Side-chain swaps in a minibinder against ACP synthase

The binder covers a broad surface of ACP synthase from a Thorarchaeota archaeon: an exposed strand, a neighbouring patch of helices and loops with both aromatic and charged side chains, and a helix near the end of the chain. The binder has 88 residues and meets this surface with a short strand, three helices and their loops. Every structure and binding effect described here is predicted by computation, not measured.

Target sequence: MRFGESAPAGLLGIGVDLVEIERFRRLGSSSPFFSRVFGPEELDYCMNCRDPYPHFAAMFAAKEAVVKALSHTVQVPVWRVRIDHGSNGEPEAHVARLDDVTIHVSMTHSSIHGAAIAVATRGPAAMQGHRMVDTMIDELRTALAREVIQ

Starting binder: MSDDDLPEVPVTVDVDLPGPEYADAYVRRLGRIEELTPEQAAAYRAFYAAPDPSDAEVERRGRRHRRLRRIALRVVRRVLARFGLRLR

The predicted pose of the binder on its target:
Amino acid sequence: MRFGESAPAGLLGIGVDLVEIERFRRLGSSSPFFSRVFGPEELDYCMNCRDPYPHFAAMFAAKEAVVKALSHTVQVPVWRVRIDHGSNGEPEAHVARLDDVTIHVSMTHSSIHGAAIAVATRGPAAMQGHRMVDTMIDELRTALAREVIQ
Amino acid sequence: MSDDDLPEVPVTVDVDLPGPEYADAYVRRLGRIEELTPEQAAAYRAFYAAPDPSDAEVERRGRRHRRLRRIALRVVRRVLARFGLRLR
């Protein structure tokens, strides 16, 4: 039975991922894990930061969040998700061979966790997805800050 | 109109709690999507199977994991409601 308007017809899914920064720090950036997961541009982006490990954790969480957002539509391995930054510095996610899907991602980190939220949309729902991910990451960032105190 | 009538959105939330069982399940799931080289599989196993701390630290991480997952779901649910949507 249909309940009136098909209001999220173009909203494919939402993914959230949190991962501990210490896991990346303990492993160390010379581990093969990093080149298996991150492409050269992603490695350069993180390694240009004073402490790269919070950024690696956030970017990995972003890749996982994208995988989760797509999981009800298509199964994608984490290394097939690429994250770059647009001219305004905001993260942009790309997955090859998904021409009709727009992926919205935001990421953050605390002193303990990298975290990300992704929203996958098709068609005209893209503006809604952008606003959702921005709102969700702001609230999650606040909640992560409170969690560190404990 | 009841919130139960709002359109549903599929949501998946994960907060990783590492260990060898999780590492094996993760590698198997990836392998079902795309064949892994032995080097890829080893790298992911090493990342997720890193040695656990003391029993007390394991319990603390478990409690944090459950709390963070609840917080993440609450955030998503609250924001979806602002957009006239609910979790599936």

Each trial alters the running best, which at first is the starting binder.

Trial 1 is L30M. With this swap, the predicted interaction is essentially undisturbed. Binder Leu30, in the first helix, rests against the target's Pro77 and Trp79, and methionine does the same. Either nonpolar side chain appears adequate for covering these rings. Leu30 stays.

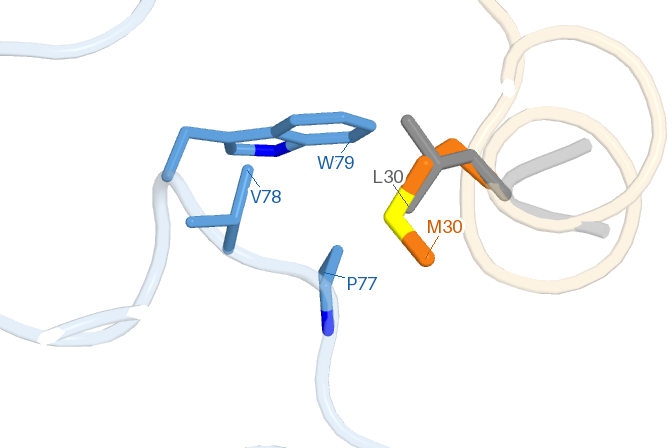
L30M beside target Pro77, Val78 and Trp79, with the old side chain gray, the new one orange and target residues blue, as in all the close-ups. Each close-up shows one of several predicted models, with close polar atoms joined by dashes; only those that persist from model to model count as bonds in the text.

Trial 2 combines V13I and E34S. This variant is predicted to engage the target about as strongly as the running best does. On the binder's strand, Ile13 touches target Val16 just as valine did. In the loop after the first helix, Ser34 stays against target Pro77 and Trp79 but gives up glutamate's salt bridge to target Arg80. That bridge seems dispensable, at least in this pairing. Neither swap is kept.

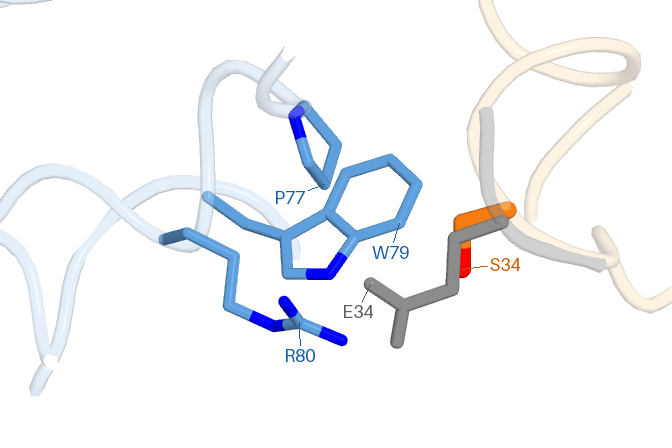
E34S with target Pro77, Trp79 and Arg80.

Trial 3 is L36I. In this binder, the swap does not appreciably alter predicted binding. Leucine and isoleucine at this loop position both lie against target Trp79, which suggests that the indole accepts either branching pattern. Leu36 stays.

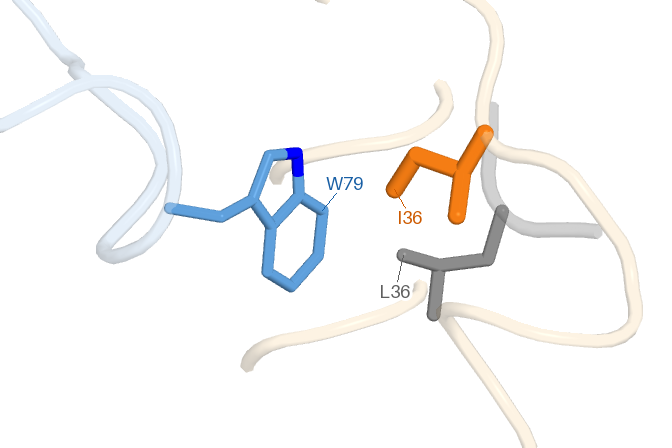
L36I next to target Trp79.

Trial 4 pairs P10V with D14N. The computed verdict is reduced binding. Binder Val10 keeps proline's backbone hydrogen bond to target Ile14 and its contact with target His72. On the binder's strand, Asn14 removes a negative charge near target Asp17 and still pairs with target Val16, but the backbone bond to target Leu18 is gone. Shorter strand pairing may outweigh the relief of repulsion, though neither swap is tested alone. Both are dropped.

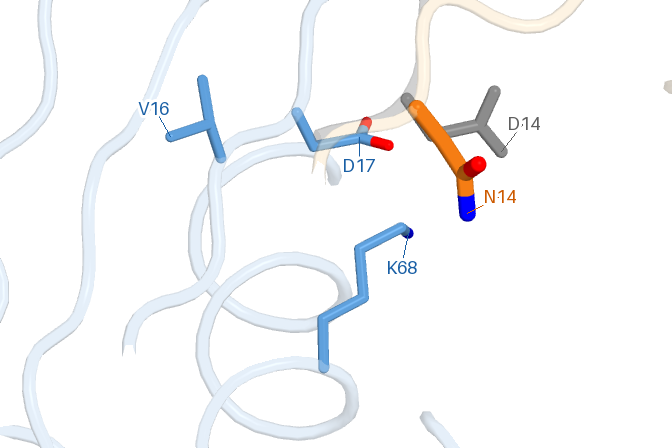
D14N among target Val16, Asp17 and Lys68.

Trial 5 is Q40L. The modelled interaction is largely undisturbed by it. Binder Gln40, in the second helix, leans on target Arg36. Leucine keeps that contact and also reaches target Trp79, but the added nonpolar contact brings no evident benefit. Gln40 stays.

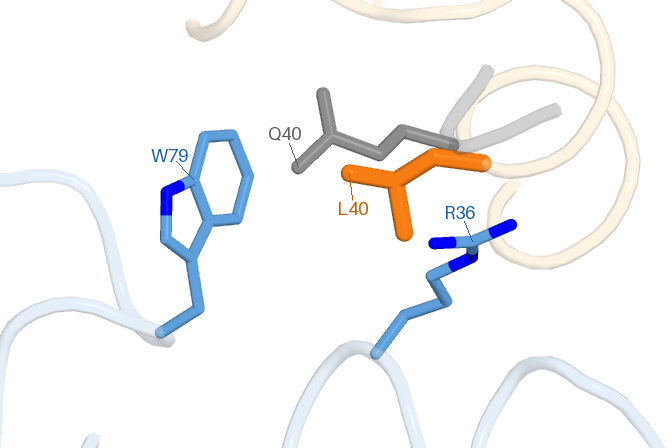
Q40L with target Arg36 and Trp79.

Trial 6 combines D16P and L17P. This variant is predicted to engage the target more strongly than the running best does. Binder Asp16, in the loop after the strand, made a backbone bond to target Leu18 but sat near the like-charged target Asp17. Pro16 has neither feature and hydrogen-bonds through its backbone to target Arg23. Binder Leu17 had no lasting contact, and Pro17 only grazes Arg23. Elsewhere, binder Asp14 gains a salt bridge to target Lys68, and binder Tyr48 settles against target Phe60. Less repulsion and a stiffer loop are plausible causes, but the two swaps cannot be credited separately. Both enter the running best.

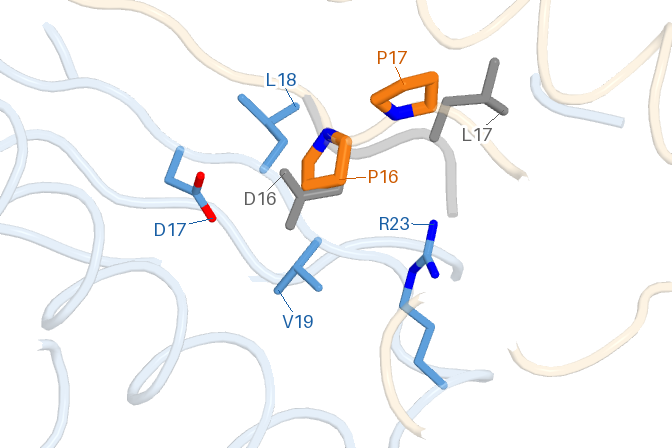
D16P and L17P beside target Asp17, Leu18, Val19 and Arg23.

Trial 7 pairs T12V with Y48L. In this binder, the pair reduces predicted binding. Binder Val12 preserves threonine's backbone bonds to target Ile14 and Val16 and its contact with target Lys68. In the second helix, Leu48 keeps the backbone bond to target Arg23 but loses tyrosine's contact with target Phe60, while binder Phe47 parts from target Val19. The missing aromatic ring is the likelier cause, although the trial does not isolate it. Neither swap is kept.

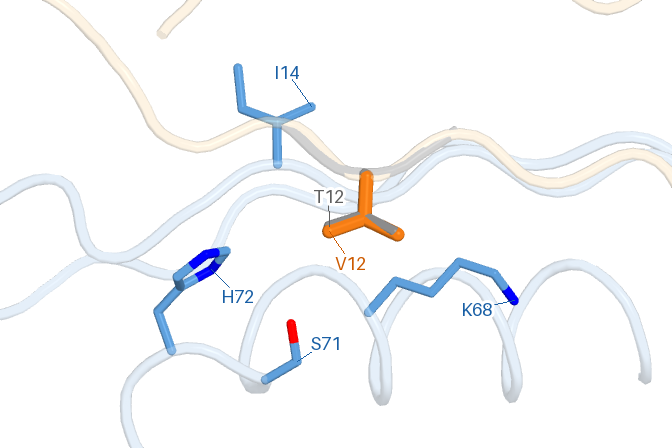
T12V with target Ile14, Lys68, Ser71 and His72.

Trial 8 is Q40E. The predicted verdict is weaker binding. Binder Glu40 stays against target Arg36 and adds a salt bridge to it, while small contacts shift elsewhere. The local contacts do not explain the decline. Possibly the bridge fails to repay the cost of stripping water from a carboxylate, a cost that neutral glutamine and leucine largely avoid. Gln40 stays.

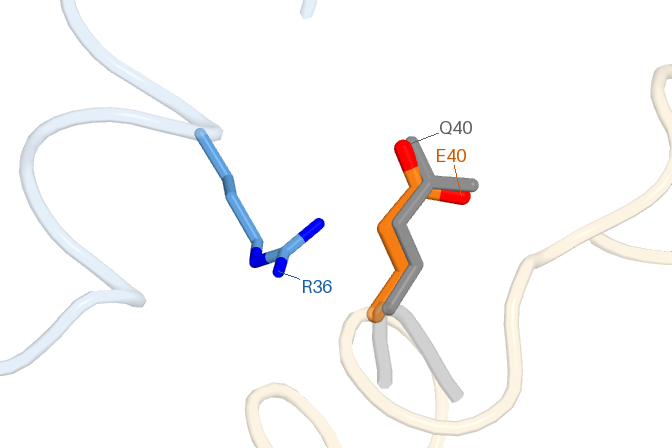
Q40E next to target Arg36.

Trial 9 is E8V. Due to this swap, the predicted interaction is undermined. Binder Glu8, in the loop before the strand, has no persistent partner on the target. Val8 gains a backbone hydrogen bond to target Ser6, while binder Pro10 leaves target Leu12 and binder Ala50 leaves target Arg26. These changes offer no clear explanation. Glu8 is retained.

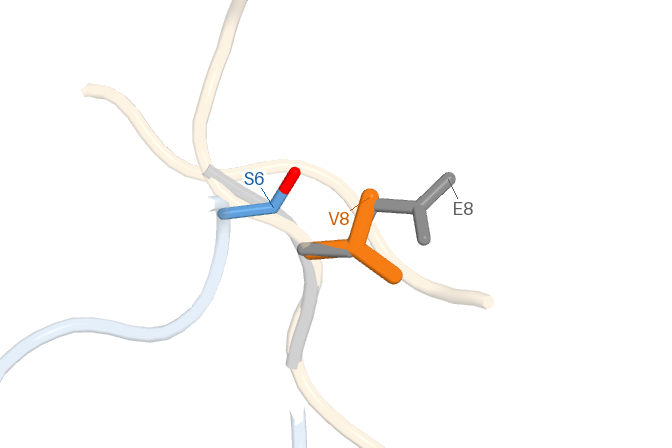
E8V beside target Ser6.

Trial 10 is Y44S. This variant is predicted to engage the target far less strongly than the running best does. Binder Tyr44, in the second helix, nestles among the target's Phe33, Val37, Val78 and Trp79, whereas serine only brushes Phe33. Binder Leu30 and Ile33 also lose their contacts with target Pro77 and Gln75, respectively. The large ring probably fills this hydrophobic hollow and steadies the nearby first helix. Tyr44 stays.

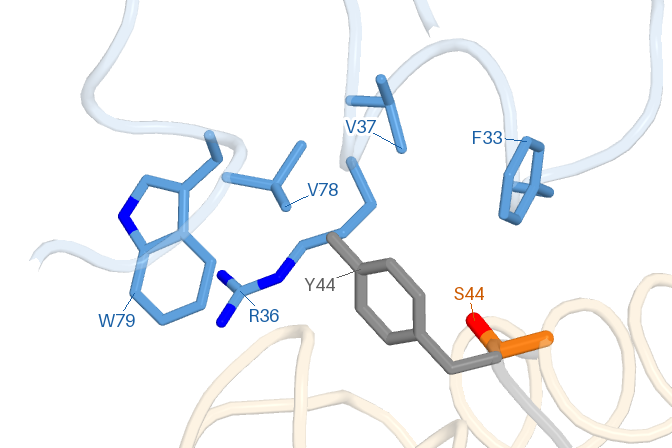
Y44S among target Phe33, Arg36, Val37, Val78 and Trp79.

Trial 11 combines T12V and Q40E. In this binder, the combination lowers predicted binding. Binder Val12 again keeps the strand's hydrogen bonds, and binder Glu40 again forms a salt bridge with target Arg36. Since Q40E is unfavorable alone, it could account for the result, with no sign that valine rescues it. Both are dropped.

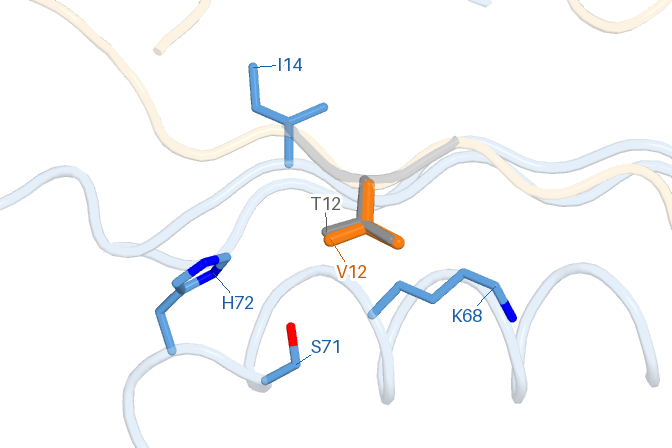
T12V beside target Ile14, Lys68, Ser71 and His72.

Trial 12 pairs E34R with L85M. The computed verdict is greatly reduced binding. Binder Glu34 touched target Trp79 and formed a salt bridge with target Arg80, and Arg34 does neither. Near the binder's tail, Met85 keeps target Pro8 but trades target Ala7 for Leu11 and Met132. Binder Asp14 also loses its backbone bonds to target Val16 and Leu18. Serine was tolerated at position 34, so repulsion from Arg80 or the loosened strand is a better guess than the missing bridge alone. The blame cannot be divided, and neither swap is kept.

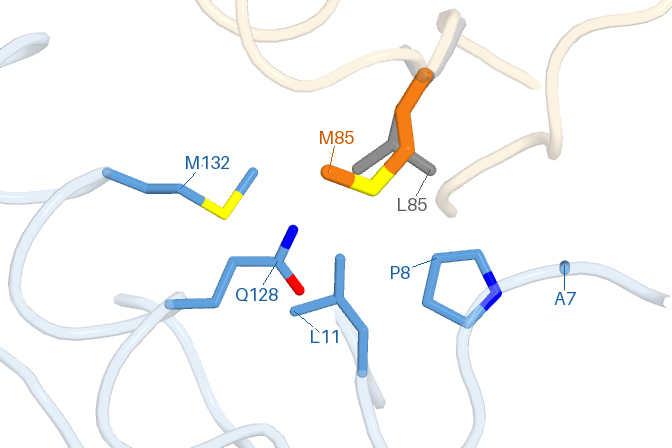
L85M with target Ala7, Pro8, Leu11, Gln128 and Met132.

Trial 13 is P53L. Due to this swap, the predicted interaction is reinforced. Binder position 53 lies in the loop between the second and third helices, and neither proline nor leucine makes lasting contact with the target there. Elsewhere, binder Leu80 regains contact with target Met132, binder Arg29 approaches the like-charged target Lys68, and some small contacts lapse. The contacts do not explain the gain, though a freer loop might let the helices settle differently. P53L joins the running best.

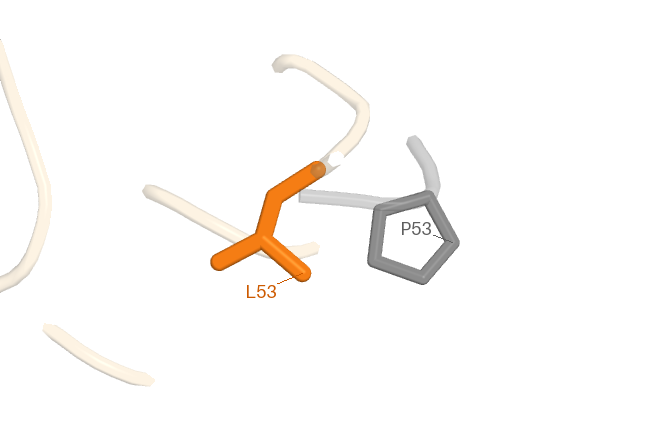
P53L, with no target residue close enough to be drawn.

Trial 14 combines T12V and E35P. This variant is expected to engage the target about as strongly as the running best does. Binder Val12 reproduces threonine's contacts, and loop position 35 stays clear of the target with either side chain. The threonine hydroxyl thus seems unnecessary, which points further toward Y48L as the problem in trial 7. The running best is unchanged.

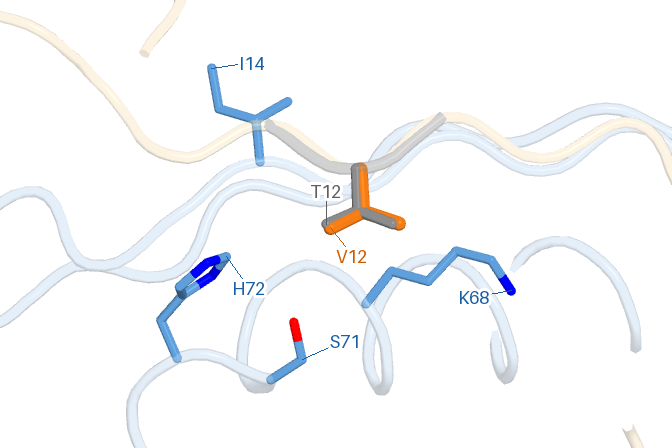
T12V near target Ile14, Lys68, Ser71 and His72.

Trial 15 pairs P16K with L36I. In this binder, the pair reduces predicted binding. Binder Lys16 keeps the backbone bond to target Arg23, restores the one to Leu18, forms a salt bridge with Asp17 and touches Val19 and Glu64. It also brings a positive charge near target Lys68, and binder Tyr48 loses target Phe60. Binder Ile36 still lies against target Trp79 and made little difference in trial 3, so lysine is the main suspect. With both aspartate and lysine faring worse than proline, this loop may favor rigidity and neutrality over extra contacts. Neither swap is kept.

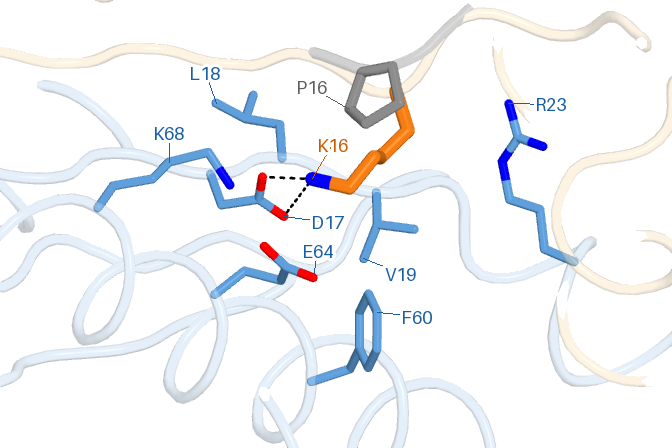
P16K among target Asp17, Leu18, Val19, Arg23, Phe60, Glu64 and Lys68.

Trial 16 combines E35P and Q40E. The predicted verdict is reduced binding. Binder Pro35 just skims target Arg36, where glutamate had no contact. Binder Gln40 now only brushes that arginine, and Glu40 closes in to form the salt bridge, while binder Ile33 loses target Val76. E35P was tolerated in trial 14, so Q40E is again the likely cause. Both are dropped.

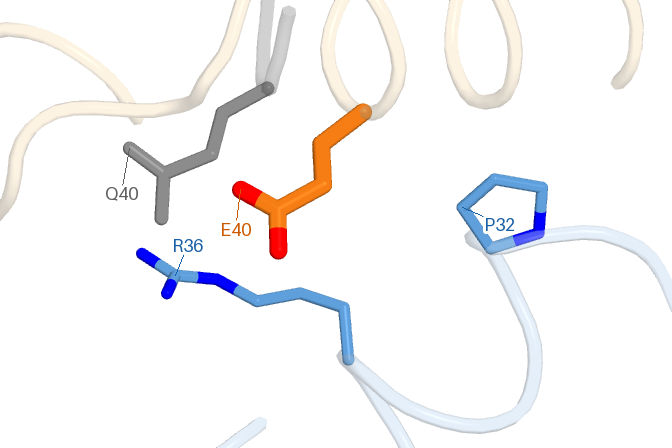
Q40E with target Pro32 and Arg36.

Trial 17 pairs Y48L with R64P. Due to these swaps, the modelled interaction is severely undermined. Binder Leu48 loses target Phe60 and the backbone bond to target Arg23, which it now scarcely reaches. In the third helix, Pro64 gives up arginine's salt bridge to target Glu20. Binder Asp14 and Pro16 also lose backbone bonds to target Leu18 and Arg23, respectively. Proline cannot donate a helical hydrogen bond, so a distorted helix may compound the loss of the tyrosine ring. Neither swap is kept.

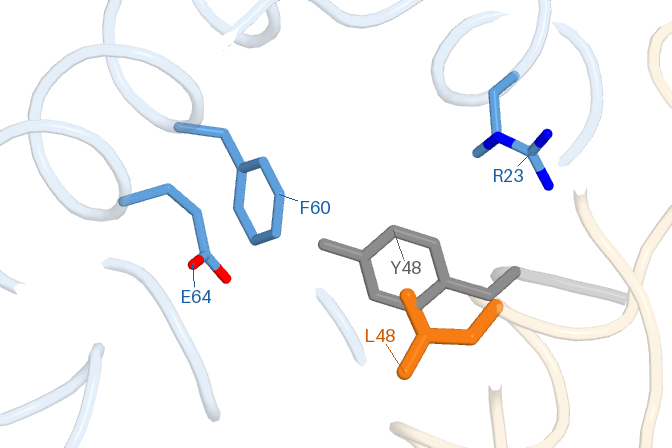
Y48L beside target Arg23, Phe60 and Glu64.

Trial 18 combines R64L and R78G. This variant is predicted to engage the target about as strongly as the running best does. The binder's third helix loses the salt bridges from Arg64 to target Glu20 and from Arg78 to target Glu139, and neither replacement contacts the target. Binder Arg61 and Arg82 also serve those glutamates, which may make the lost bridges redundant. The drop in trial 17 therefore probably reflects proline or Y48L more than the missing charge. Both arginines stay.

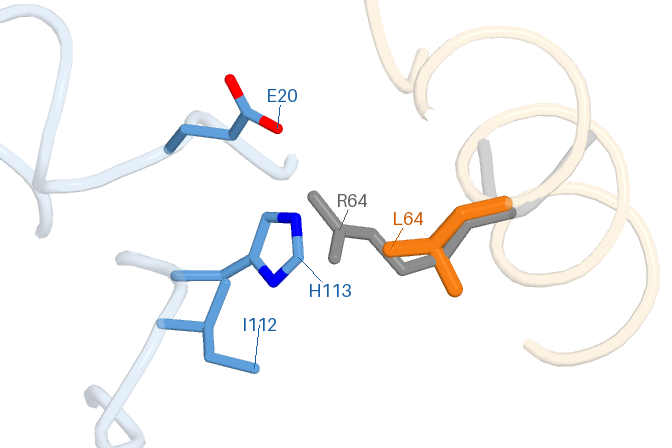
R64L with target Glu20, Ile112 and His113.

Trial 19 is V11R. In this binder, the swap sharply reduces predicted binding. On the binder's strand, Val11 sits against target Ile14. Arginine abandons that contact and only grazes target His72. Binder Thr12 and Asp14 both lose their backbone bonds to target Val16, and binder Pro7 leaves target Pro8. A long, charged side chain appears to fit this nonpolar spot badly enough to loosen the paired strands. Val11 stays.

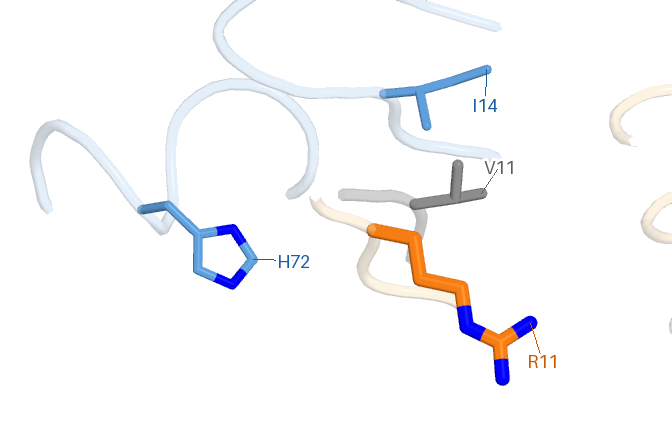
V11R next to target Ile14 and His72.

The overall best is the design from trial 13, carrying D16P, L17P and P53L. It is predicted to bind far better than the starting binder, and its interface is modelled with confidence.

Final binder: MSDDDLPEVPVTVDVPPPGPEYADAYVRRLGRIEELTPEQAAAYRAFYAAPDLSDAEVERRGRRHRRLRRIALRVVRRVLARFGLRLR

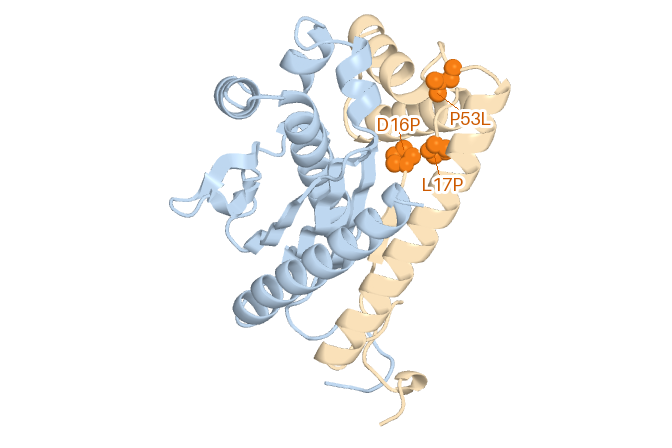
The whole final complex, with the target pale blue, the binder pale orange and the side chains that differ from the start as orange spheres.

The predictions favor a binder whose strand pairs through its backbone with target Ile14, Val16 and Leu18. That strand suits a compact nonpolar residue at binder position 11 and tolerates similar branched side chains at 12 and 13. Beyond it, the favored loops have prolines at 16 and 17, near target Asp17 and Arg23, and leucine at 53, away from the target.

The predictions also favor aromatic rings on the binder's second helix: Tyr44 in the hollow formed by target Phe33, Val37, Val78 and Trp79 and, less certainly, Tyr48 against target Phe60. Binder Phe47 makes extensive contact between them but is untested. Medium-sized nonpolar residues at binder positions 30 and 36 suffice to cover target Pro77 and Trp79. The third helix lays Val76, Val79, Leu80 and Phe83, also untested, along the target helix bearing Met132 and Met136, while its salt bridges from positions 64 and 78 appear optional.

The predictions argue most directly against arginine at binder position 11, serine at 44, glutamate at 40 and valine at 8. Paired swaps also cast doubt on lysine at 16, arginine at 34, leucine at 48, proline at 64 and the combination of Val10 with Asn14. On this surface, they favor intact strand pairing and well-seated aromatic rings over additional salt bridges.